# Engineering a minibinder against a Clostridioides difficile PRD domain-containing protein

The target was a PRD domain-containing protein from Clostridioides difficile.

Target sequence: MNAQLSEGHTLASDITKLIQEVLSIVRYHFRIEFHEESVFYYRFIMHLKFFAQRLLLDSAHEGETDKELLSIIKSKYNKEFECVVKIKNFIKKQYNYILTDDELIYLTIHLAKVVKDSNM

Starting binder sequence: GLRKEYDAKMKEARAAEKELEKMVKKAKKEGDSKKRQKKVKDNLAFAQLSIKFLERQYQKWEATGGKDKKMEIDFGEVLGLFYEDIMADLEAVQ

Predicted starting complex, target first:
Amino acid sequence: MNAQLSEGHTLASDITKLIQEVLSIVRYHFRIEFHEESVFYYRFIMHLKFFAQRLLLDSAHEGETDKELLSIIKSKYNKEFECVVKIKNFIKKQYNYILTDDELIYLTIHLAKVVKDSNM
Amino acid sequence: GLRKEYDAKMKEARAAEKELEKMVKKAKKEGDSKKRQKKVKDNLAFAQLSIKFLERQYQKWEATGGKDKKMEIDFGEVLGLFYEDIMADLEAVQ
Repeated sequence: MNAQLSEGHTLASDITKLIQEVLSIVRYHFRIEFHEESVFYYRFIMHLKFFAQRLLLDSAHEGETDKELLSIIKSKYNKEFECVVKIKNFIKKQYNYILTDDELIYLTIHLAKVVKDSNM
Repeated sequence: GLRKEYDAKMKEARAAEKELEKMVKKAKKEGDSKKRQKKVKDNLAFAQLSIKFLERQYQKWEATGGKDKKMEIDFGEVLGLFYEDIMADLEAVQ
């Protein structure tokens, strides 16, 4: 079935759905409420939009790994990284896409910011 | 191009990092609350990690001889996003 009736509409709704799914994983993992008026929440959403757009257009694919930076991130933001692993697994199952190590790194950094802000 | 934008934004990002470093020292010297001291230290750490990530992504693009146009477009967007994040890290504690 090929029903390419509106690419812009389909992409925008899929981006929104993916963002909501990721936010749900984060809320459940940390048992937090986001401060939706904060600059850190806004920045997190902007990163999620960029990420979702690249993922759904199948344009993200750098397989190169920064093992040193990844190790630093895992050690310093262990709980946030555990959550990002849940997001990775969800995305692999729902979207058949494997997050790169670079994507894990930047998601962990921004998740750490927004979680820290939410706990204040 | 991207080289000029990267150079300009990274100059500002490194200046923001240095300002955060001064603020960490000042907060400790002035005996600011433990919460304030932790906030400034955390924002410095976020800025440092963001700068390191940007440097490594730029190096990947440079290694292609600056010829991978898809990577150039993607990094240009990442650079803008992370630059704003670093400025926000500084602004949040000023």

Every structure and binding outcome described here was predicted by computation, and none was measured.

## Contacts around the target's His47 and Tyr77

Variant 1 introduced p.Lys39Arg, p.Glu77Pro and p.Leu81Tyr, which lowered predicted binding relative to the starting design, the initial baseline. On binder helix 3, Glu77 and Leu81 had both rested against the target's Phe50, and neither replacement did. Tyr81 lay against target Met46 and His47 but lost a backbone hydrogen bond to target Arg43, while binder position 39 stayed peripheral. Proline may also have strained the helix, although the effects could not be separated.

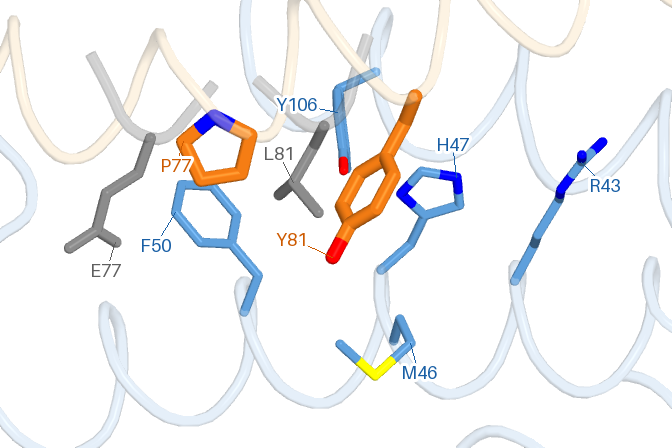
The p.Leu81Tyr and p.Glu77Pro sites near target Arg43, Met46, His47 and Phe50, with old side chains gray, new ones orange and target residues blue. Here and below, any dashes link polar atoms that lie close in one sampled model; some don't hold up in repeat predictions, and the text doesn't count them.

Variant 2, p.Leu49Ile, looked like neither a gain nor a loss in predicted binding. On binder helix 2, isoleucine kept leucine's contacts with target Ile73 and Tyr77 and also reached Ile109. This hydrophobic patch apparently accepted either shape, and the baseline kept leucine.

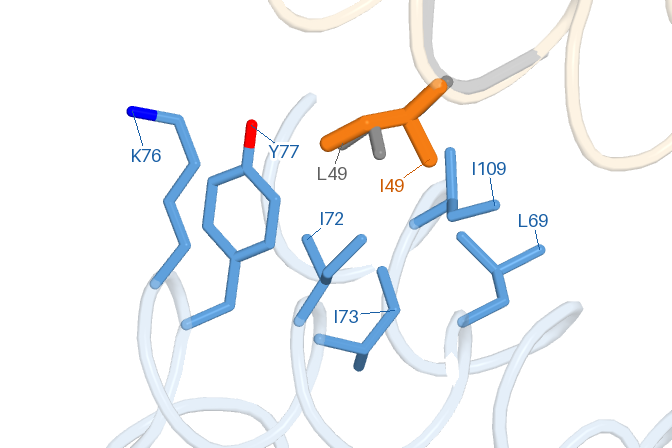
The p.Leu49Ile site beside target Ile73, Tyr77 and Ile109.

Given p.Phe82Lys and p.Asp85Ser, variant 3 was expected to bind far more weakly than the baseline. On helix 3, the binder's Phe82 had nestled among target His47, Tyr106 and His110, while its Asp85 had hydrogen-bonded to both histidines and formed a salt bridge with target Arg43. The variant could not be placed reliably on the target. Putting a charge among aromatic rings and removing a well-paired carboxylate were both plausible causes.

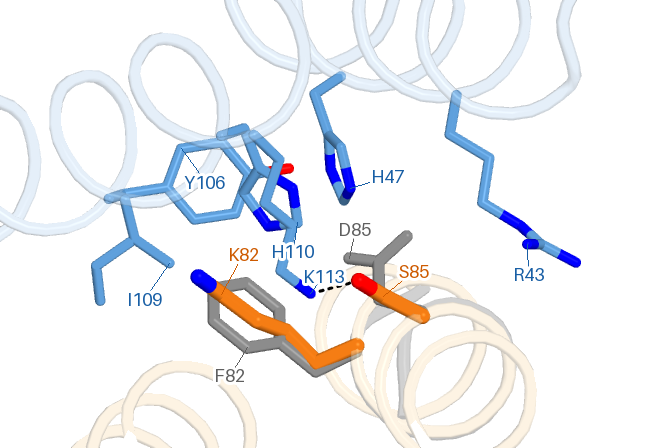
The p.Phe82Lys and p.Asp85Ser sites with target Arg43, His47, Tyr106 and His110.

Applied to the baseline, p.Phe46Trp yielded a much looser predicted binder in variant 4. Phe46, on binder helix 2, had fitted against target Tyr77, Ala112, Lys113 and Lys116. Tryptophan added a hydrogen bond to Tyr77 but lost Ala112, and the binder's Asp42 came away from Lys116. The larger ring was probably too bulky for the site.

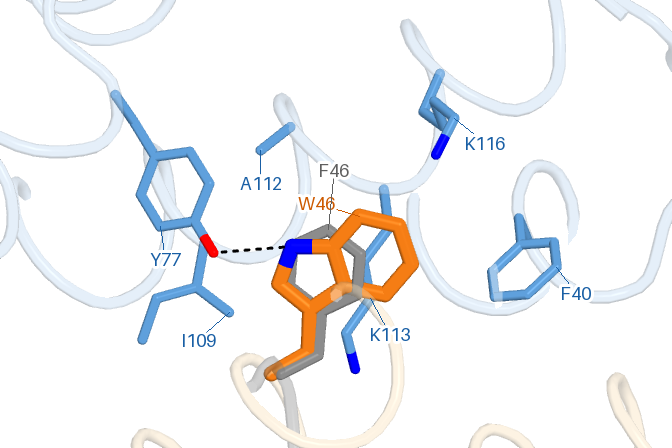
The p.Phe46Trp site among target Tyr77, Ala112, Lys113 and Lys116.

Variant 5, with p.Leu81Ile and p.Asp89Gln, was a weaker predicted binder when set against the baseline. It docked differently, so that binder residue 81 left target Arg43, His47 and Phe50 for Ile109 and Lys113. Farther along helix 3, the binder's Asp89 had formed a salt bridge with Lys113, whereas Gln89 only grazed target Lys76. Neither substitution could be blamed individually for the rearrangement.

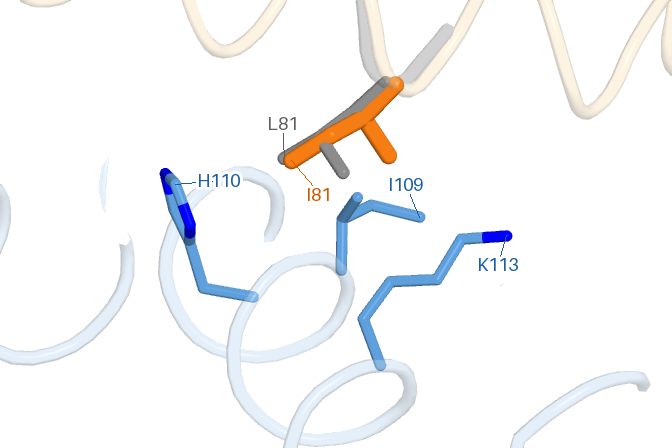
The p.Leu81Ile site near target Ile109, His110 and Lys113, with the old binder laid onto the new pose.

Variant 6 combined p.Phe53Ala and p.Asp85Glu, and its predicted interface was far worse than the baseline's. Phe53, on binder helix 2, had filled the space between target Leu69, Asp102, Ile105 and Tyr106, but alanine merely brushed Asp66 and Leu69. The binder again shifted, and its Glu85 met target Tyr77, Ile109 and Lys113 in place of Arg43 and the histidines. Losing the ring or lengthening the acid could each have unseated it.

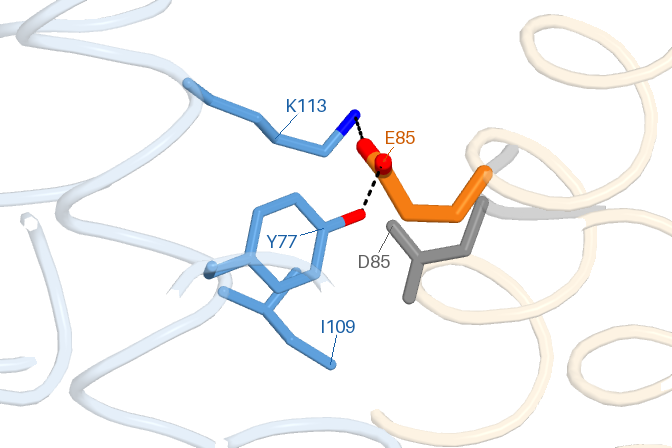
The p.Asp85Glu site near target Tyr77, Ile109 and Lys113, with the old binder laid onto the new pose.

Introducing p.Phe46Leu and p.Glu77Lys in variant 7 raised predicted binding. The binder's Leu46 kept phenylalanine's partners, its Lys77 still lay against target Phe50, and its Ser50 gained a hydrogen bond to target Lys113. A smaller residue 46 may have let helix 2 settle more favorably, consistent with the tryptophan result, but neither substitution was tested alone. Both entered the baseline.

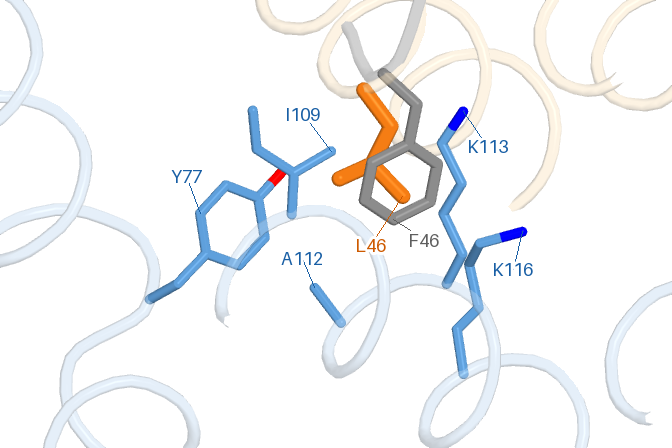
The p.Phe46Leu site among target Tyr77, Ala112, Lys113 and Lys116.

Variant 8, p.Phe82Met, looked like an improvement in predicted binding. Methionine kept phenylalanine's contacts with target Tyr106 and His110 and gave up His47, so the contacts alone did not explain the gain. A flexible side chain that, unlike lysine, carried no charge may have fitted these rings more comfortably. The substitution was carried forward.

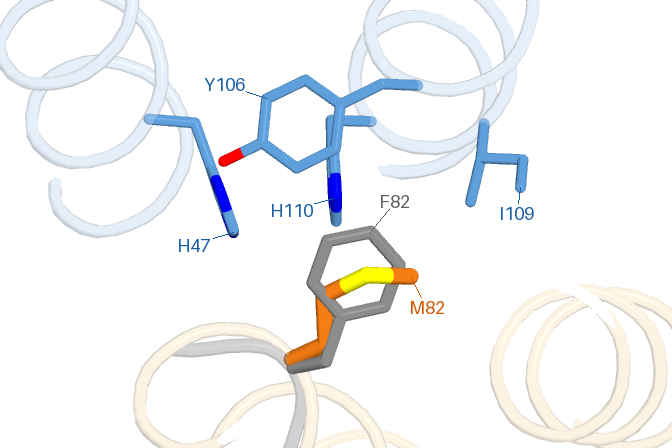
The p.Phe82Met site beside target His47, Tyr106 and His110.

## The flanks near the target's Phe40, Asp66 and Lys116

Given p.Asp89Met, variant 9 was expected to bind about as well as the baseline. The salt bridge to target Lys113 gave way to packing against that lysine and target Phe40. Nonpolar contact seemed to compensate for the lost charge pair, and the baseline retained aspartate.

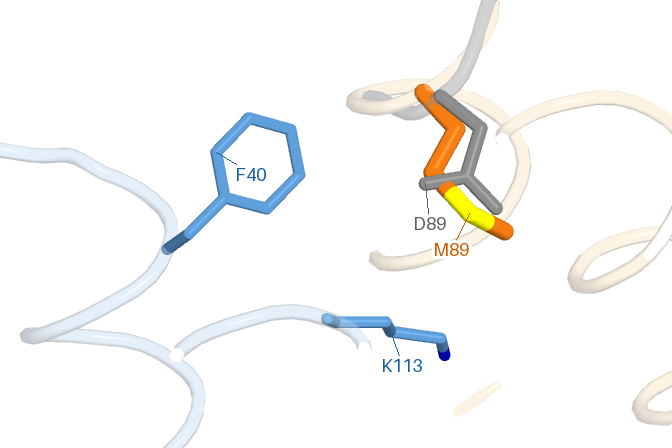
The p.Asp89Met site with target Phe40 and Lys113.

Applied together in variant 10, p.Lys39Asn, p.Arg56Lys and p.Ala88Leu yielded a tighter predicted binder. On binder helix 2, residue 39 traded contact with target Met120 for a hydrogen bond to Lys116. The binder's Lys56 stayed against target Asp66 but lacked arginine's salt bridges to Asp66 and Glu68. On binder helix 3, Leu88 covered target Val39 and Phe40, a surface alanine had scarcely reached, although binder Glu84 and Asp85 lost packing against target Arg43. The new hydrophobic contact and hydrogen bond may have outweighed the losses, but their shares were unknown. All three substitutions joined the baseline.

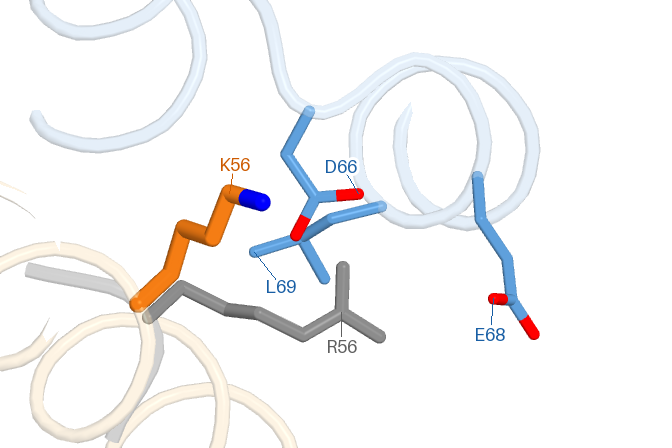
The p.Arg56Lys site near target Asp66, Glu68 and Leu69.

Variant 11 carried p.Phe53Glu, p.Asp74Ser and p.Leu88Glu and, set against the baseline, was a far weaker predicted binder. No dependable binding arrangement emerged, leaving only the old contacts as clues. One glutamate replaced the ring beside target Leu69, Ile105, Tyr106 and the acidic Asp102, and the other replaced the leucine on target Val39 and Phe40. Negative charge probably suited neither site, and serine could not reproduce the salt bridge from binder Asp74 to target Arg54.

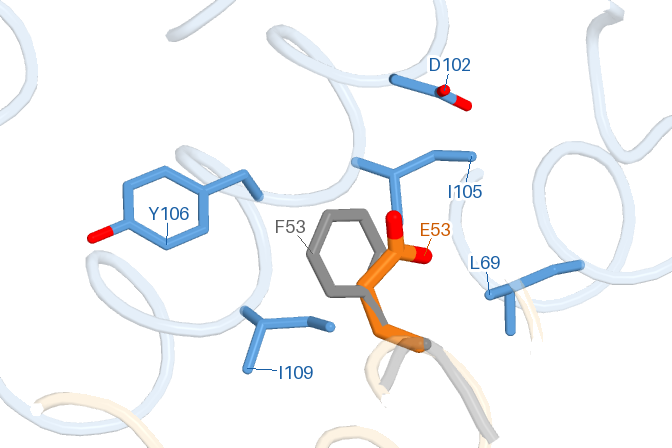
The p.Phe53Glu site near target Leu69, Asp102, Ile105 and Tyr106, with the variant laid onto the earlier design's pose.

For variant 12, with p.Gln57Glu, p.Leu81Asn and p.Leu88Ala, the computed interface was much poorer than the baseline's. The binder's Gln57 had hydrogen-bonded to target Asp102, whereas glutamate brought a like charge close to it. Binder Asn81 lost leucine's hold on target Arg43, Met46, His47 and Phe50, and binder Ala88 kept target Phe40 but not Val39. Repulsion and reduced hydrophobic burial may both have contributed.

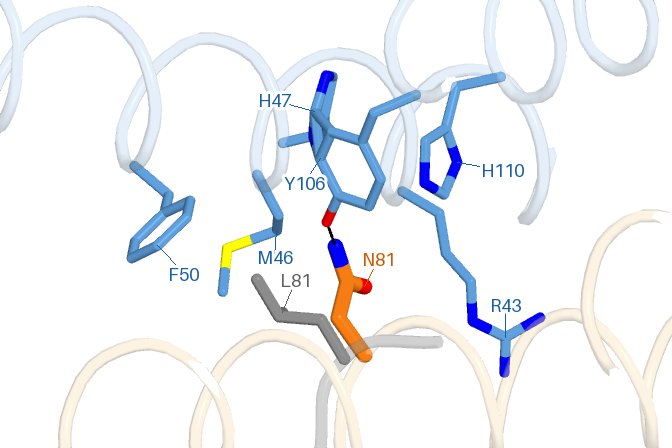
The p.Leu81Asn site near target Arg43, Met46, His47 and Phe50.

Introducing p.Asp42Trp and p.Ala92Glu in variant 13 sharply lowered predicted binding. Binder residue 42 added target Tyr77 and Ala112 to its contact with Lys116, and binder residue 92 stayed on target Phe40. However, the binder's Asn43 lost a hydrogen bond to Lys116, its Leu88 moved from target Val39 and Phe40 to Arg43, and its Asp74 approached the like-charged target Asp58. The larger side chains appeared to gain contact at their neighbors' expense.

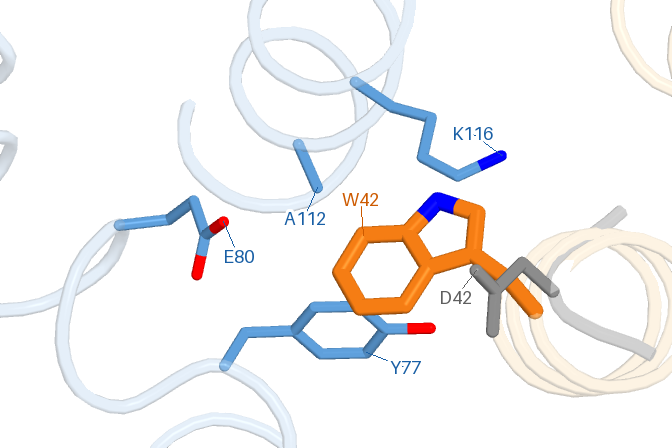
The p.Asp42Trp site with target Tyr77, Glu80, Ala112 and Lys116.

## Helix 2 and the target's Asp102

Variant 14, with p.Phe53His and p.Lys60His, looked like a large step backward in predicted binding. The binder's His53 kept target Asp102, Ile105 and Tyr106 but lost Leu69. Its His60 still hydrogen-bonded to target Glu64 but lacked lysine's salt bridge to Asp102, and its Asn43 again parted from target Lys116. Histidine, being polar and mostly neutral, may have been a poor stand-in for the hydrophobic ring, the positive charge or both.

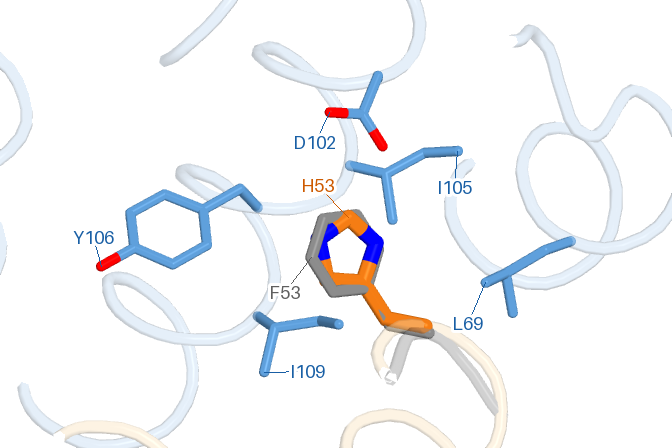
The p.Phe53His site among target Leu69, Asp102, Ile105 and Tyr106.

Given p.Ala45Trp and p.Gln57His, variant 15 was expected to fall short of the baseline in binding. Where alanine had hardly met the target, tryptophan lay against its Ile72 and Lys76. The binder's His57 preserved the hydrogen bond to target Asp102, but its Phe53 lost contact with that aspartate. The added bulk may have disturbed the seating of helix 2, though the contacts gave no firm explanation.

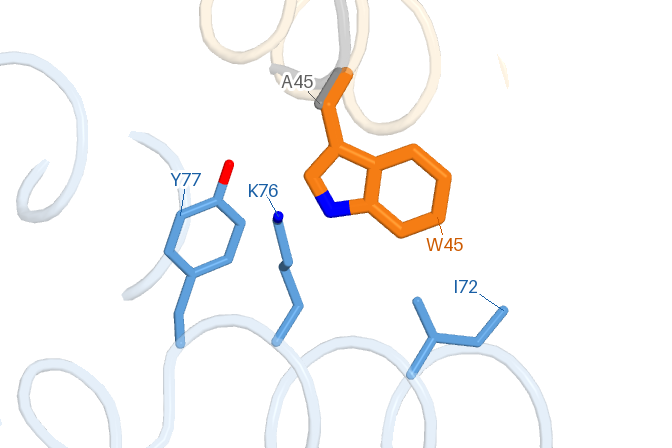
The p.Ala45Trp site beside target Ile72, Lys76 and Tyr77.

## Packing near the target's Phe50 and Lys113

Applied alone in variant 16, p.Leu81Met yielded a binder predicted to be roughly equivalent to the baseline. Methionine preserved both the backbone hydrogen bond to target Arg43 and the packing against Met46, His47 and Phe50, which no earlier variant at this position had done. Binder Glu84 and Asp85 gained contacts with Arg43, while binder Ala92 left target Phe40. The baseline kept leucine.

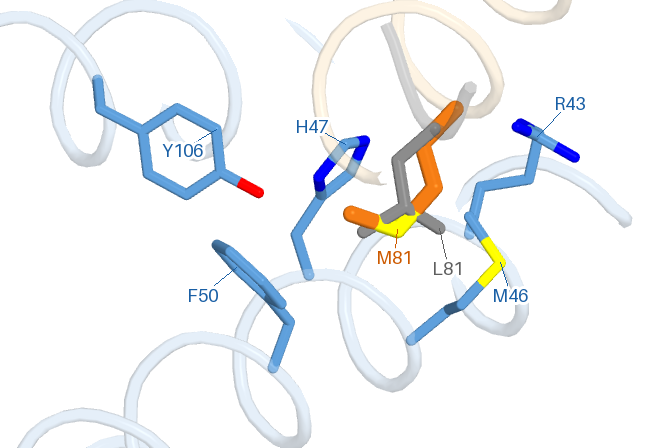
The p.Leu81Met site near target Arg43, Met46, His47 and Phe50.

Variant 17, with p.Leu46His and p.Asp89Tyr, was a comparable predicted binder when set against the baseline. Histidine kept leucine's contacts with target Tyr77 and Lys113 and added Ala112, while tyrosine exchanged the Lys113 salt bridge for packing against target Phe40 and Lys113. Among other adjustments, the binder's Asn43 switched from target Lys116 to Lys113, and its Leu88 lost Phe40. Gains and losses seemed to cancel, and neither substitution was retained.

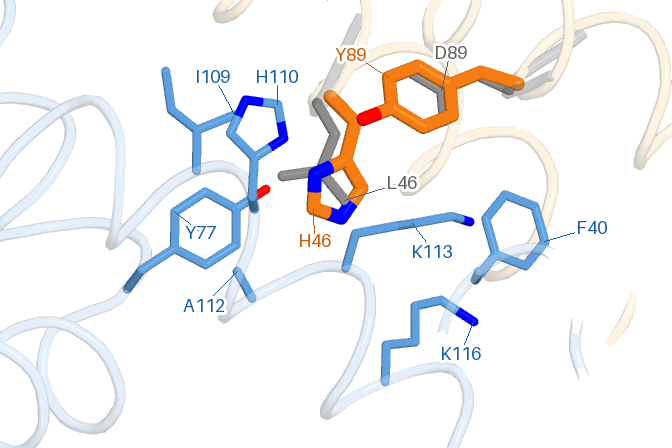
The p.Leu46His and p.Asp89Tyr sites with target Phe40, Tyr77, Ala112 and Lys113.

## The interface as a whole

The best design was variant 10, predicted to bind far better than the starting binder. It carried p.Lys39Asn, p.Phe46Leu, p.Arg56Lys, p.Glu77Lys, p.Phe82Met and p.Ala88Leu.

Final binder sequence: GLRKEYDAKMKEARAAEKELEKMVKKAKKEGDSKKRQKNVKDNLALAQLSIKFLEKQYQKWEATGGKDKKMEIDFGKVLGLMYEDIMLDLEAVQ

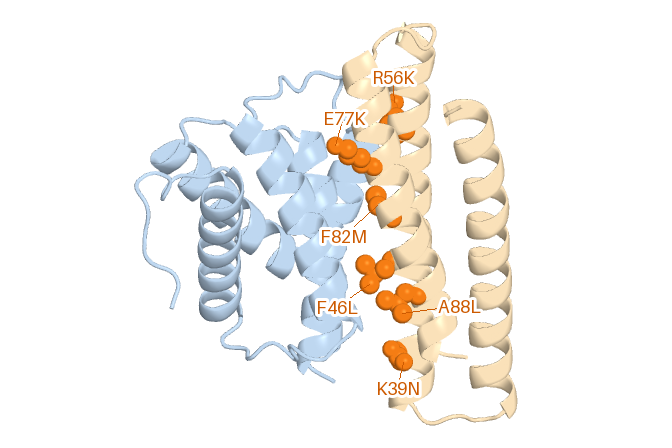
The final complex, with the target pale blue, the binder pale orange and the side chains that differ from the start as orange spheres.

The predictions favored moderately sized hydrophobic residues along binder helices 2 and 3: leucine at 46 and leucine or isoleucine at 49 beside target Tyr77, leucine or methionine at 81 against target Phe50, methionine at 82 against target Tyr106 and His110, and leucine at 88 over target Val39 and Phe40. They also favored keeping the binder's Phe53 in its largely hydrophobic site, along with its polar pairings: Gln57 and Lys60 with target Asp102, Asp74 with target Arg54, and Asp85 with target Arg43, His47 and His110. Support for these retained residues, and for leucine at 46 and 88, came only from combined substitutions. Binder position 89 accepted either an acid or a nonpolar side chain.

The clearest thing to avoid was tryptophan at binder position 46. With less certainty about individual causes, the predictions also disfavored bulk at 42 and 45, proline within helix 3, acids facing target Asp102, and small, polar or charged replacements at 53, 81, 82 and 88.